# Reshaping a nanobody against a bacterial mRNA interferase

The starting design was a nanobody (VHH) that sat against a bacterial mRNA interferase using its three CDR loops and part of its framework.

Target sequence: MTTPKQGDIYLVVLDPTIGTEMAKTRPGVIISNDHANKGSNRVSIVPITSSNVVKVYPFEVFLPAKSESSLTCDSKIACDQVRSIDKRRLLKKLGSVSYDTMEGIKAALRLHFAL

Starting nanobody: QVQLQESGGGLVQAGGSLRLSCAASAAGDIVVEMGWYRQAPGKERAAAAAAFINGFVLAADSVKGRFTISRDNAKNTVYLQMNSLKPEDTAVYYCAATTLSNLDYIYWGQGTQVTVSS

Backbone model:
């Protein structure tokens, strides 16, 4: 299995267990650093959503359709919704963000976390 | 434009086993999740088990250790091996699938009856 890298976009199983509904699956960006990604069973991600993309808050990053991934819709990266997940929940690599997009993600994370 | 073909239900005595199959027709799309839901009489439909394209699986607590889900990606087919069946497992079992091109939509099978007699 290929080691996930910072900036990679994966399809991710977000729910920890199943209950009365099917587990939610959506794209996300690996934000954990590559030393941690190599040495841990877990990675940190921020999810990608196509909901409400006309409003992009300072802790979100706009991602145009078919720009840096195979996603067919305009999307945004919700950098306030950080999740730590088991690597087994990384279903399929969909692409990688550009350097500029990753710098935008870092700025959004600094803002959100007051760093 | 996904079609699900379920098979394998029926009547079985408590303690017995059944194996359900569900094949997906999803031309030109990737089936990222397939799973089984069940609806017992008078109850809401609930997830039993799910299998993902990379081999990751989830199962509801009520069936862990007794039900095993497996998946053949080449055939877009999911199997549910149900062992140590109990009367409370009596339900209509529905195959469900999601695809990469439409992650928010769930495709449903017609359902197959499983009846576990005491």
């Amino acid at each position: 299995m290929t080691t996930p890298k910072q900036g990679d976009i994966y399809l991710v199983v977000l729910d920890p267990t199943i209950g009365t509904e099917m587990a939610k699956t959506r794209p996300g960006v690996i934000i954990s650093n590559d030393h941690a990604n190599k040495g841990s069973n877990r990675v940190s991600i921020v999810p990608i959503t196509s909901s409400n993309v006309v409003k992009v808050y300072p802790f979100e990053v706009f991602l145009p359709a078919k720009s840096e991934s195979s996603l067919t819709c305009d999307s945004k990266i919700a950098c306030d919704q950080v999740r730590s997940i088991d690597k087994r929940r990384l279903l399929k690599k969909l692409g990688s963000v550009s350097y500029d997009t990753m710098e935008g993600i870092k700025a959004a994370l600094r803002l959100h976390f007051a760093l | 434009q996904v079609q699900l073909q379920e098979s394998g239900g029926g009547l079985v005595q408590a303690g017995g086993s059944l194996r359900l199959s569900c094949a997906a027709s999803a031309a030109g799309d990737i089936v990222v999740e397939m799973g089984w839901y069940r609806q017992a009489p008078g109850k809401e439909r609930a997830a039993a088990a799910a299998a993902f394209i990379n081999g990751f699986v989830l199962a509801a607590d009520s069936v862990k250790g007794r039900f095993t889900i497996s998946r053949d990606n080449a055939k877009n087919t999911v199997y549910l091996q149900m062992n140590s069946l109990k009367p409370e497992d009596t339900a209509v079992y529905y195959c469900a699938a999601t695809t990469l091109s439409n992650l928010d939509y769930i495709y449903w099978g017609q359902g197959t009856q499983v009846t576990v007699s005491s």

All structures and effects on binding described here came from prediction, not from laboratory measurement. Residues are numbered sequentially along each chain, without an antibody scheme.

Binder E33, Y37, A47, L58 and I106 lay along the target loop spanning I18 to M22. Binder F52, N54 and F56, in CDR2, covered target V13 and R88 to L91. Binder V32 and L103 met target L11, and binder L100 rested on target L94. Each step made its swaps in the template, the best design so far.

## Step 1: D29L and V57T

With D29L in CDR1 and V57T in CDR2, the design ranked better and became the template. Neither position touched the target consistently, before or after, although binder L100 gained packing against target K92. The benefit may have been indirect and could not be assigned to either swap.

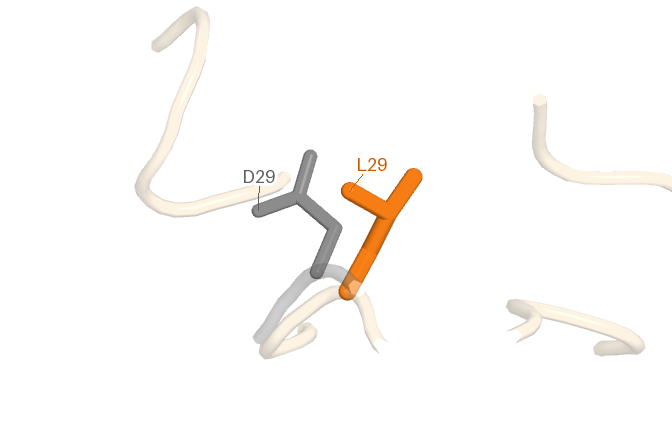
D29L, with the old side chain gray and the new one orange; target residues, blue in close-ups, are too distant to appear here. Here and below, any dashes link polar atoms that lie close in one sampled model; some don't hold up in repeat predictions, and the text doesn't count them.

## Step 2: L103E

L103E, in CDR3, came out far behind in the prediction. The leucine had packed on L11 in a target strand, whereas the variant could not be placed reliably. A charged carboxylate was probably a poor substitute for that hydrophobic contact.

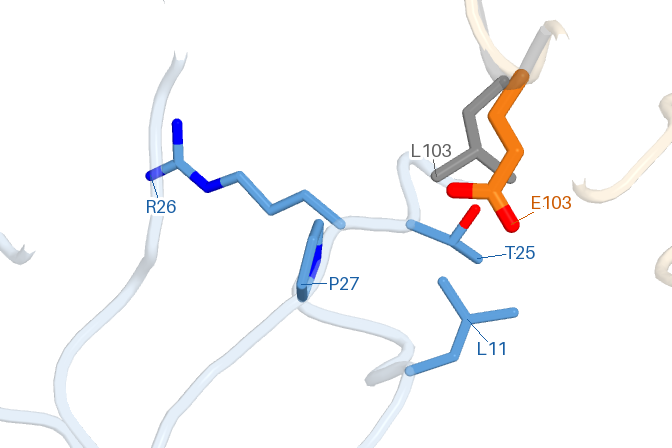
L103E, overlaid on the template's pose, near target L11, T25 and R26.

## Step 3: F52L

Predicted affinity decreased sharply with F52L in CDR2. The phenylalanine had lain against target strand residues V13 and L91, and without it the binding pose became uncertain. Leucine, though also hydrophobic, may have lacked the breadth to cover this patch.

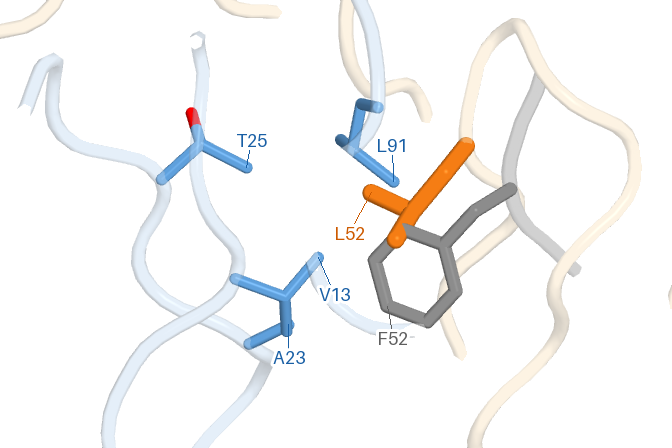
F52L beside target V13, T25 and L91.

## Step 4: E33Y

The CDR1 swap E33Y left the ranking essentially unchanged and was not kept. Glutamate and tyrosine both packed on target M22, suggesting that this contact did not require a negative charge.

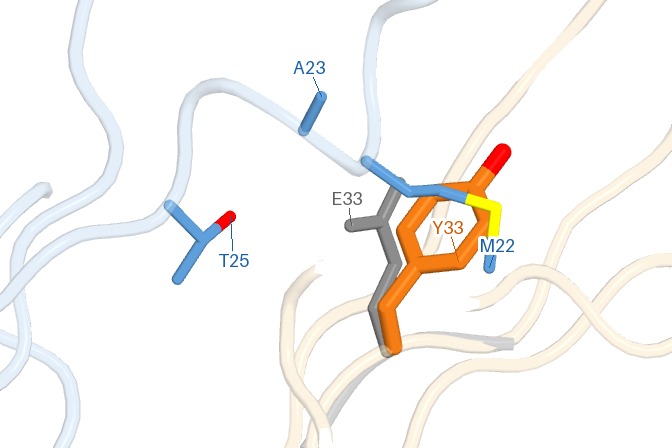
E33Y near target M22, A23 and T25.

## Step 5: G35N and L58M

Together, G35N in CDR1 and L58M in CDR2 ranked worse. Binder position 35 still only grazed target M22, while position 58 shifted from target I18 to T17. Binder E33 lost its packing on target M22, and binder Y37 lost its packing on target E21 and its hydrogen bond to the M22 backbone. Either swap could have disturbed the fit around this loop.

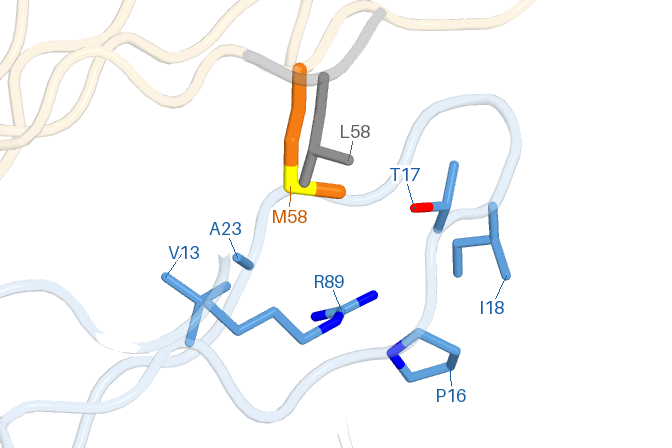
L58M with target P16, T17 and I18.

## Step 6: L58F

L58F alone ranked far worse. Leucine had rested on target I18, but phenylalanine yielded no dependable pose. The rigid ring was perhaps too bulky to fit beside the target loop.

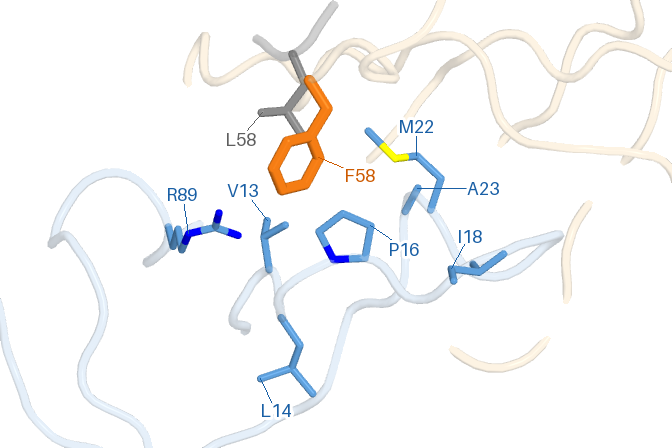
L58F among target V13, P16, I18 and M22.

## Step 7: F56Y

Predicted affinity increased with F56Y in CDR2, and the swap joined the template. Tyrosine kept the ring's packing on target V13 and the helical R88 and R89, while binder L58 gained contact with target P16. The hydroxyl may have suited the polar surroundings of the arginines, although no new hydrogen bond appeared.

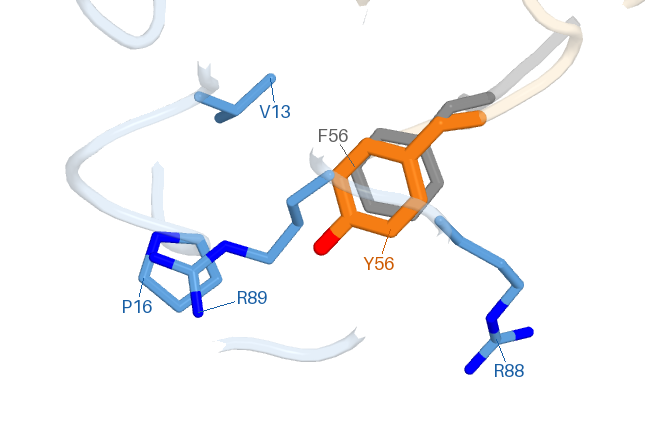
F56Y beside target V13, P16, R88 and R89.

## Step 8: I30W and L103I

Pairing I30W in CDR1 with L103I in CDR3 put the design far behind in the prediction. Binder I30 had brushed target K92 and binder L103 had packed on target L11; the variant found no convincing placement. Tryptophan's bulk, isoleucine's different branching or both could have been responsible.

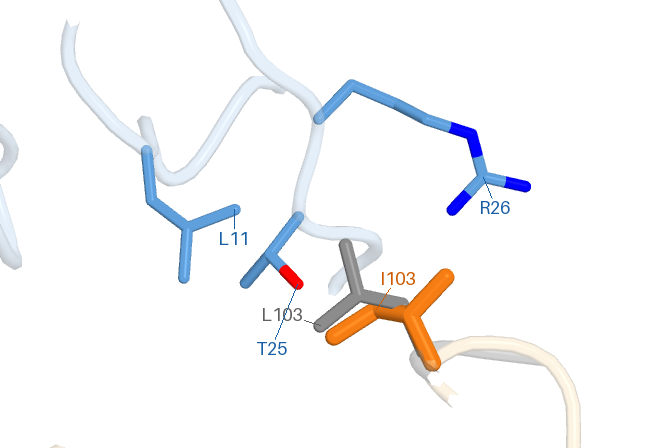
L103I, overlaid on the template's pose, near target L11, T25 and R26.

## Step 9: L58V and A96Y

The design ranked far worse with L58V in CDR2 and A96Y in CDR3. Valine retained contact with target P16 and I18, and tyrosine, like alanine, met target M22. Binder Y56 gained target P16, but binder E33 and F52 lost target M22 and T25, respectively. The altered side-chain sizes may have shifted neighboring packing, though their effects could not be separated.

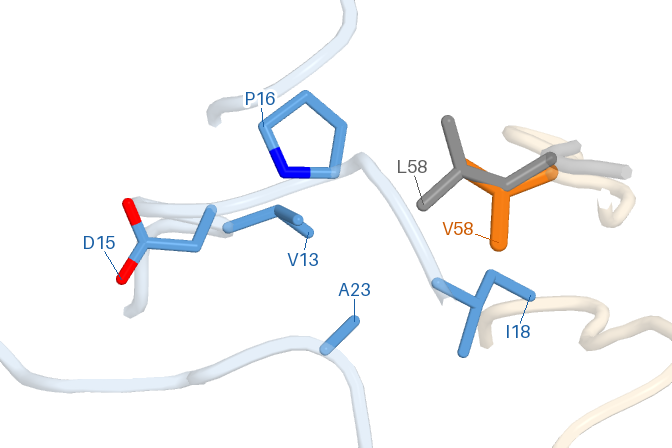
L58V near target V13, P16 and I18.

## Step 10: L58Y

L58Y brought a large decrease in predicted affinity. Leucine's packing on target P16 and I18 gave way to an uncertain pose. Together with L58F, this suggested that the site had little room for an aromatic ring.

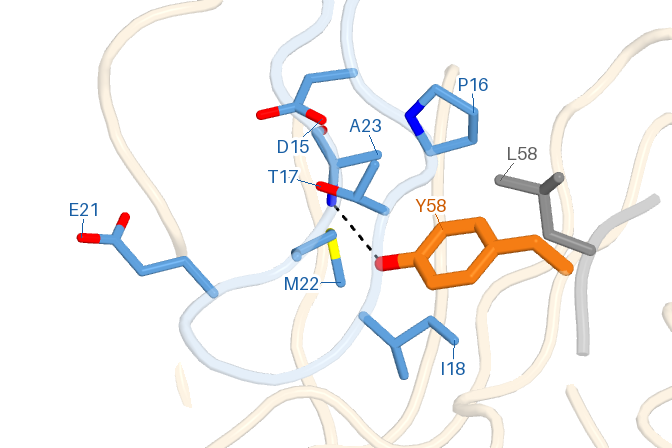
L58Y beside target P16, T17, I18 and M22.

## Step 11: L103A

The single swap L103A ranked far worse. Trimming the side chain that had reached target L11 left no trustworthy pose. Since uncharged alanine fared poorly, as glutamate had, leucine's hydrophobic bulk probably mattered in itself.

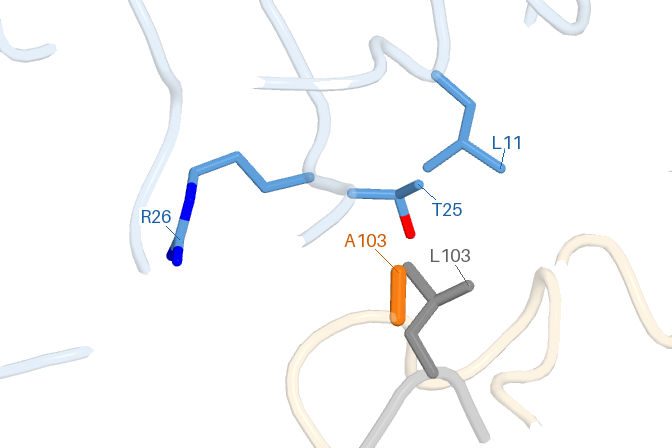
L103A with target L11, T25 and R26.

## Step 12: A59S and D104W

A59S in CDR2 and D104W in CDR3 together came out behind in the prediction. Binder position 59 stayed in marginal contact with target I18. Tryptophan packed on target R26 but removed the aspartate's salt bridge to it. Losing that charge pair was a plausible cause, although neither swap was tested alone.

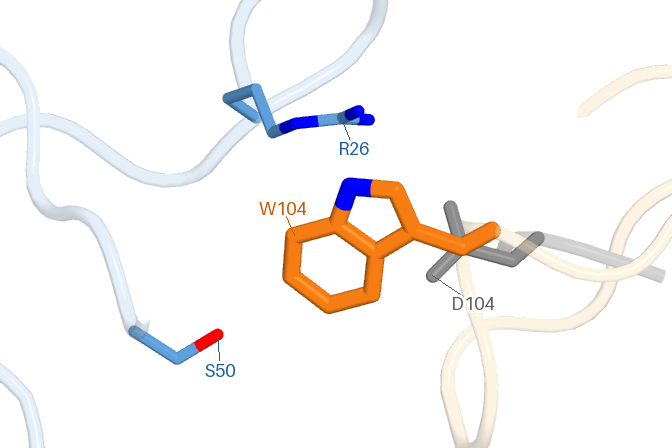
D104W near target R26 and S50.

## Step 13: A50F

Predicted affinity decreased with A50F in CDR2. Alanine had packed on target M22, and phenylalanine reached target I18 as well. The contacts did not explain the decline, though the ring may have crowded the loop.

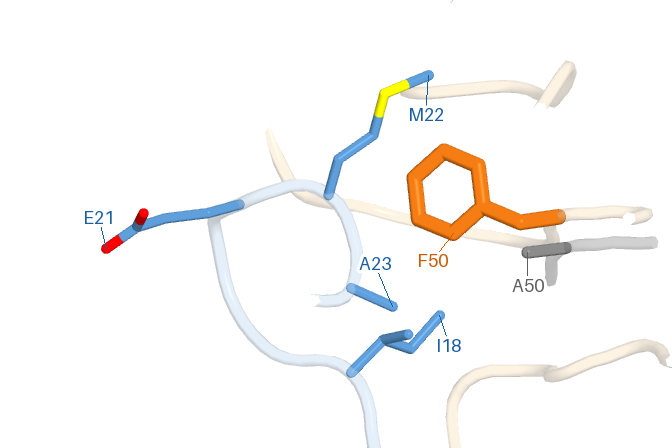
A50F beside target I18, E21, M22 and A23.

## Step 14: T98I

The CDR3 swap T98I came out ahead in the prediction and was carried forward. Threonine had made no lasting target contact, whereas isoleucine lightly touched target M22. A more hydrophobic neighbor may have suited the methionine, but so faint a contact offered only a partial explanation.

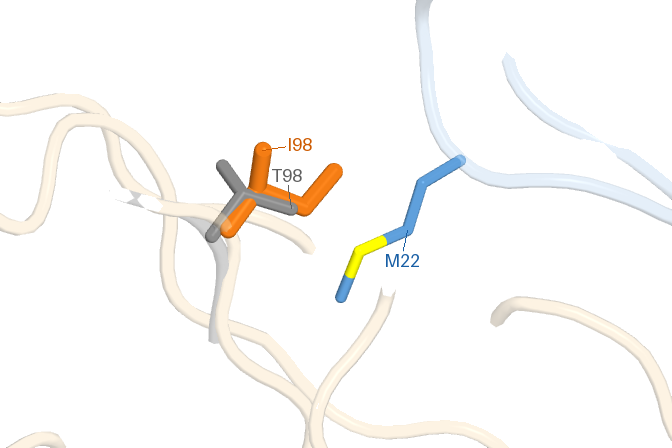
T98I near target M22.

## Step 15: G35Y and L100G

Combining G35Y in CDR1 with L100G in CDR3 decreased predicted affinity steeply. Binder G35 had skimmed target M22, and binder L100 had packed on target K92 and L94; no reliable pose remained. Tyrosine may have crowded the target loop, or glycine may have removed packing and loosened CDR3.

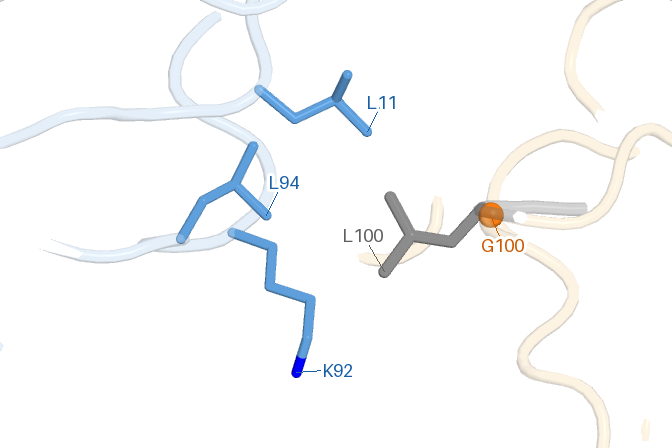
L100G, overlaid on the template's pose, near target L11, K92 and L94.

## Step 16: Y56I and L103G

Y56I in CDR2 with L103G in CDR3 ranked far worse. The swaps removed the ring against target V13, R88 and R89 and the leucine against target L11, leaving the pose in doubt. Earlier results at binder position 103 suggested that glycine could account for this, so the effect of Y56I remained unknown.

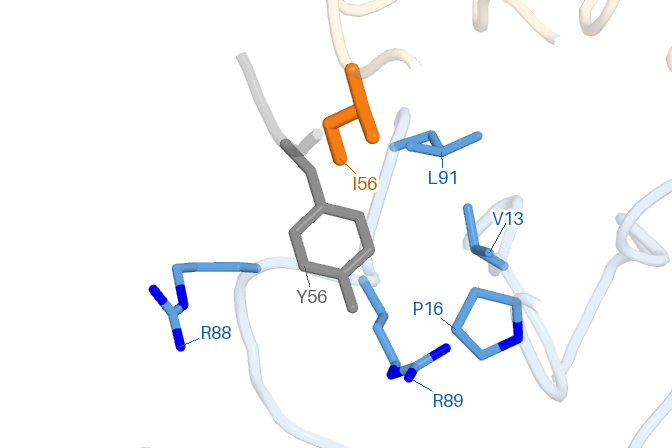
Y56I among target V13, R88, R89 and L91.

## The resulting design

The best design carried D29L, F56Y, V57T and T98I. It ranked far better than the start, and its interface was predicted with moderate confidence.

Final nanobody: QVQLQESGGGLVQAGGSLRLSCAASAAGLIVVEMGWYRQAPGKERAAAAAAFINGYTLAADSVKGRFTISRDNAKNTVYLQMNSLKPEDTAVYYCAAITLSNLDYIYWGQGTQVTVSS

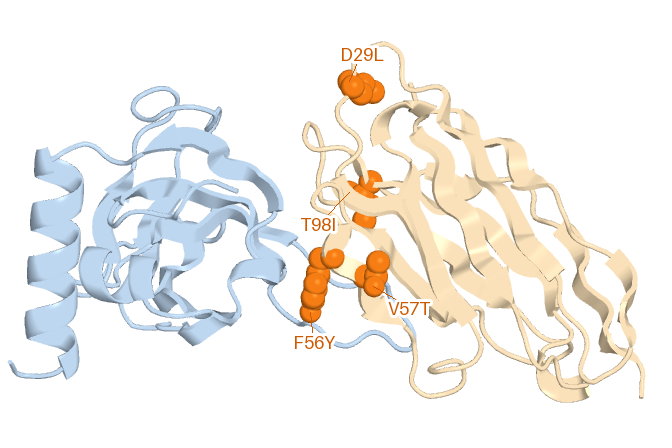
The whole final complex, with the target pale blue, the binder pale orange and the changed side chains as orange spheres.

## What this target wants from a binder

On the target's strands, the predictions favored substantial hydrophobic side chains: leucine at binder position 103 against target L11, and phenylalanine at 52 against target V13 and L91. Beside target R88 and R89, they preferred tyrosine to phenylalanine at binder position 56. The best design also kept binder N54 hydrogen-bonded to the target backbone, binder L100 against target K92 and L94, and binder D104 paired with target R26, though none was tested separately.

Along the target loop from P16 to M22, the predictions favored modest nonpolar side chains, namely binder A50, L58 and I98, while framework residues Y37 and A47 supplied hydrogen bonds to the loop's backbone. Binder position 33 accepted glutamate or tyrosine, and binder L29 and T57 were favored as a pair without steady target contact.

The predictions argued most clearly against aromatic rings at binder positions 50 and 58, leucine at 52, and alanine or glutamate at 103.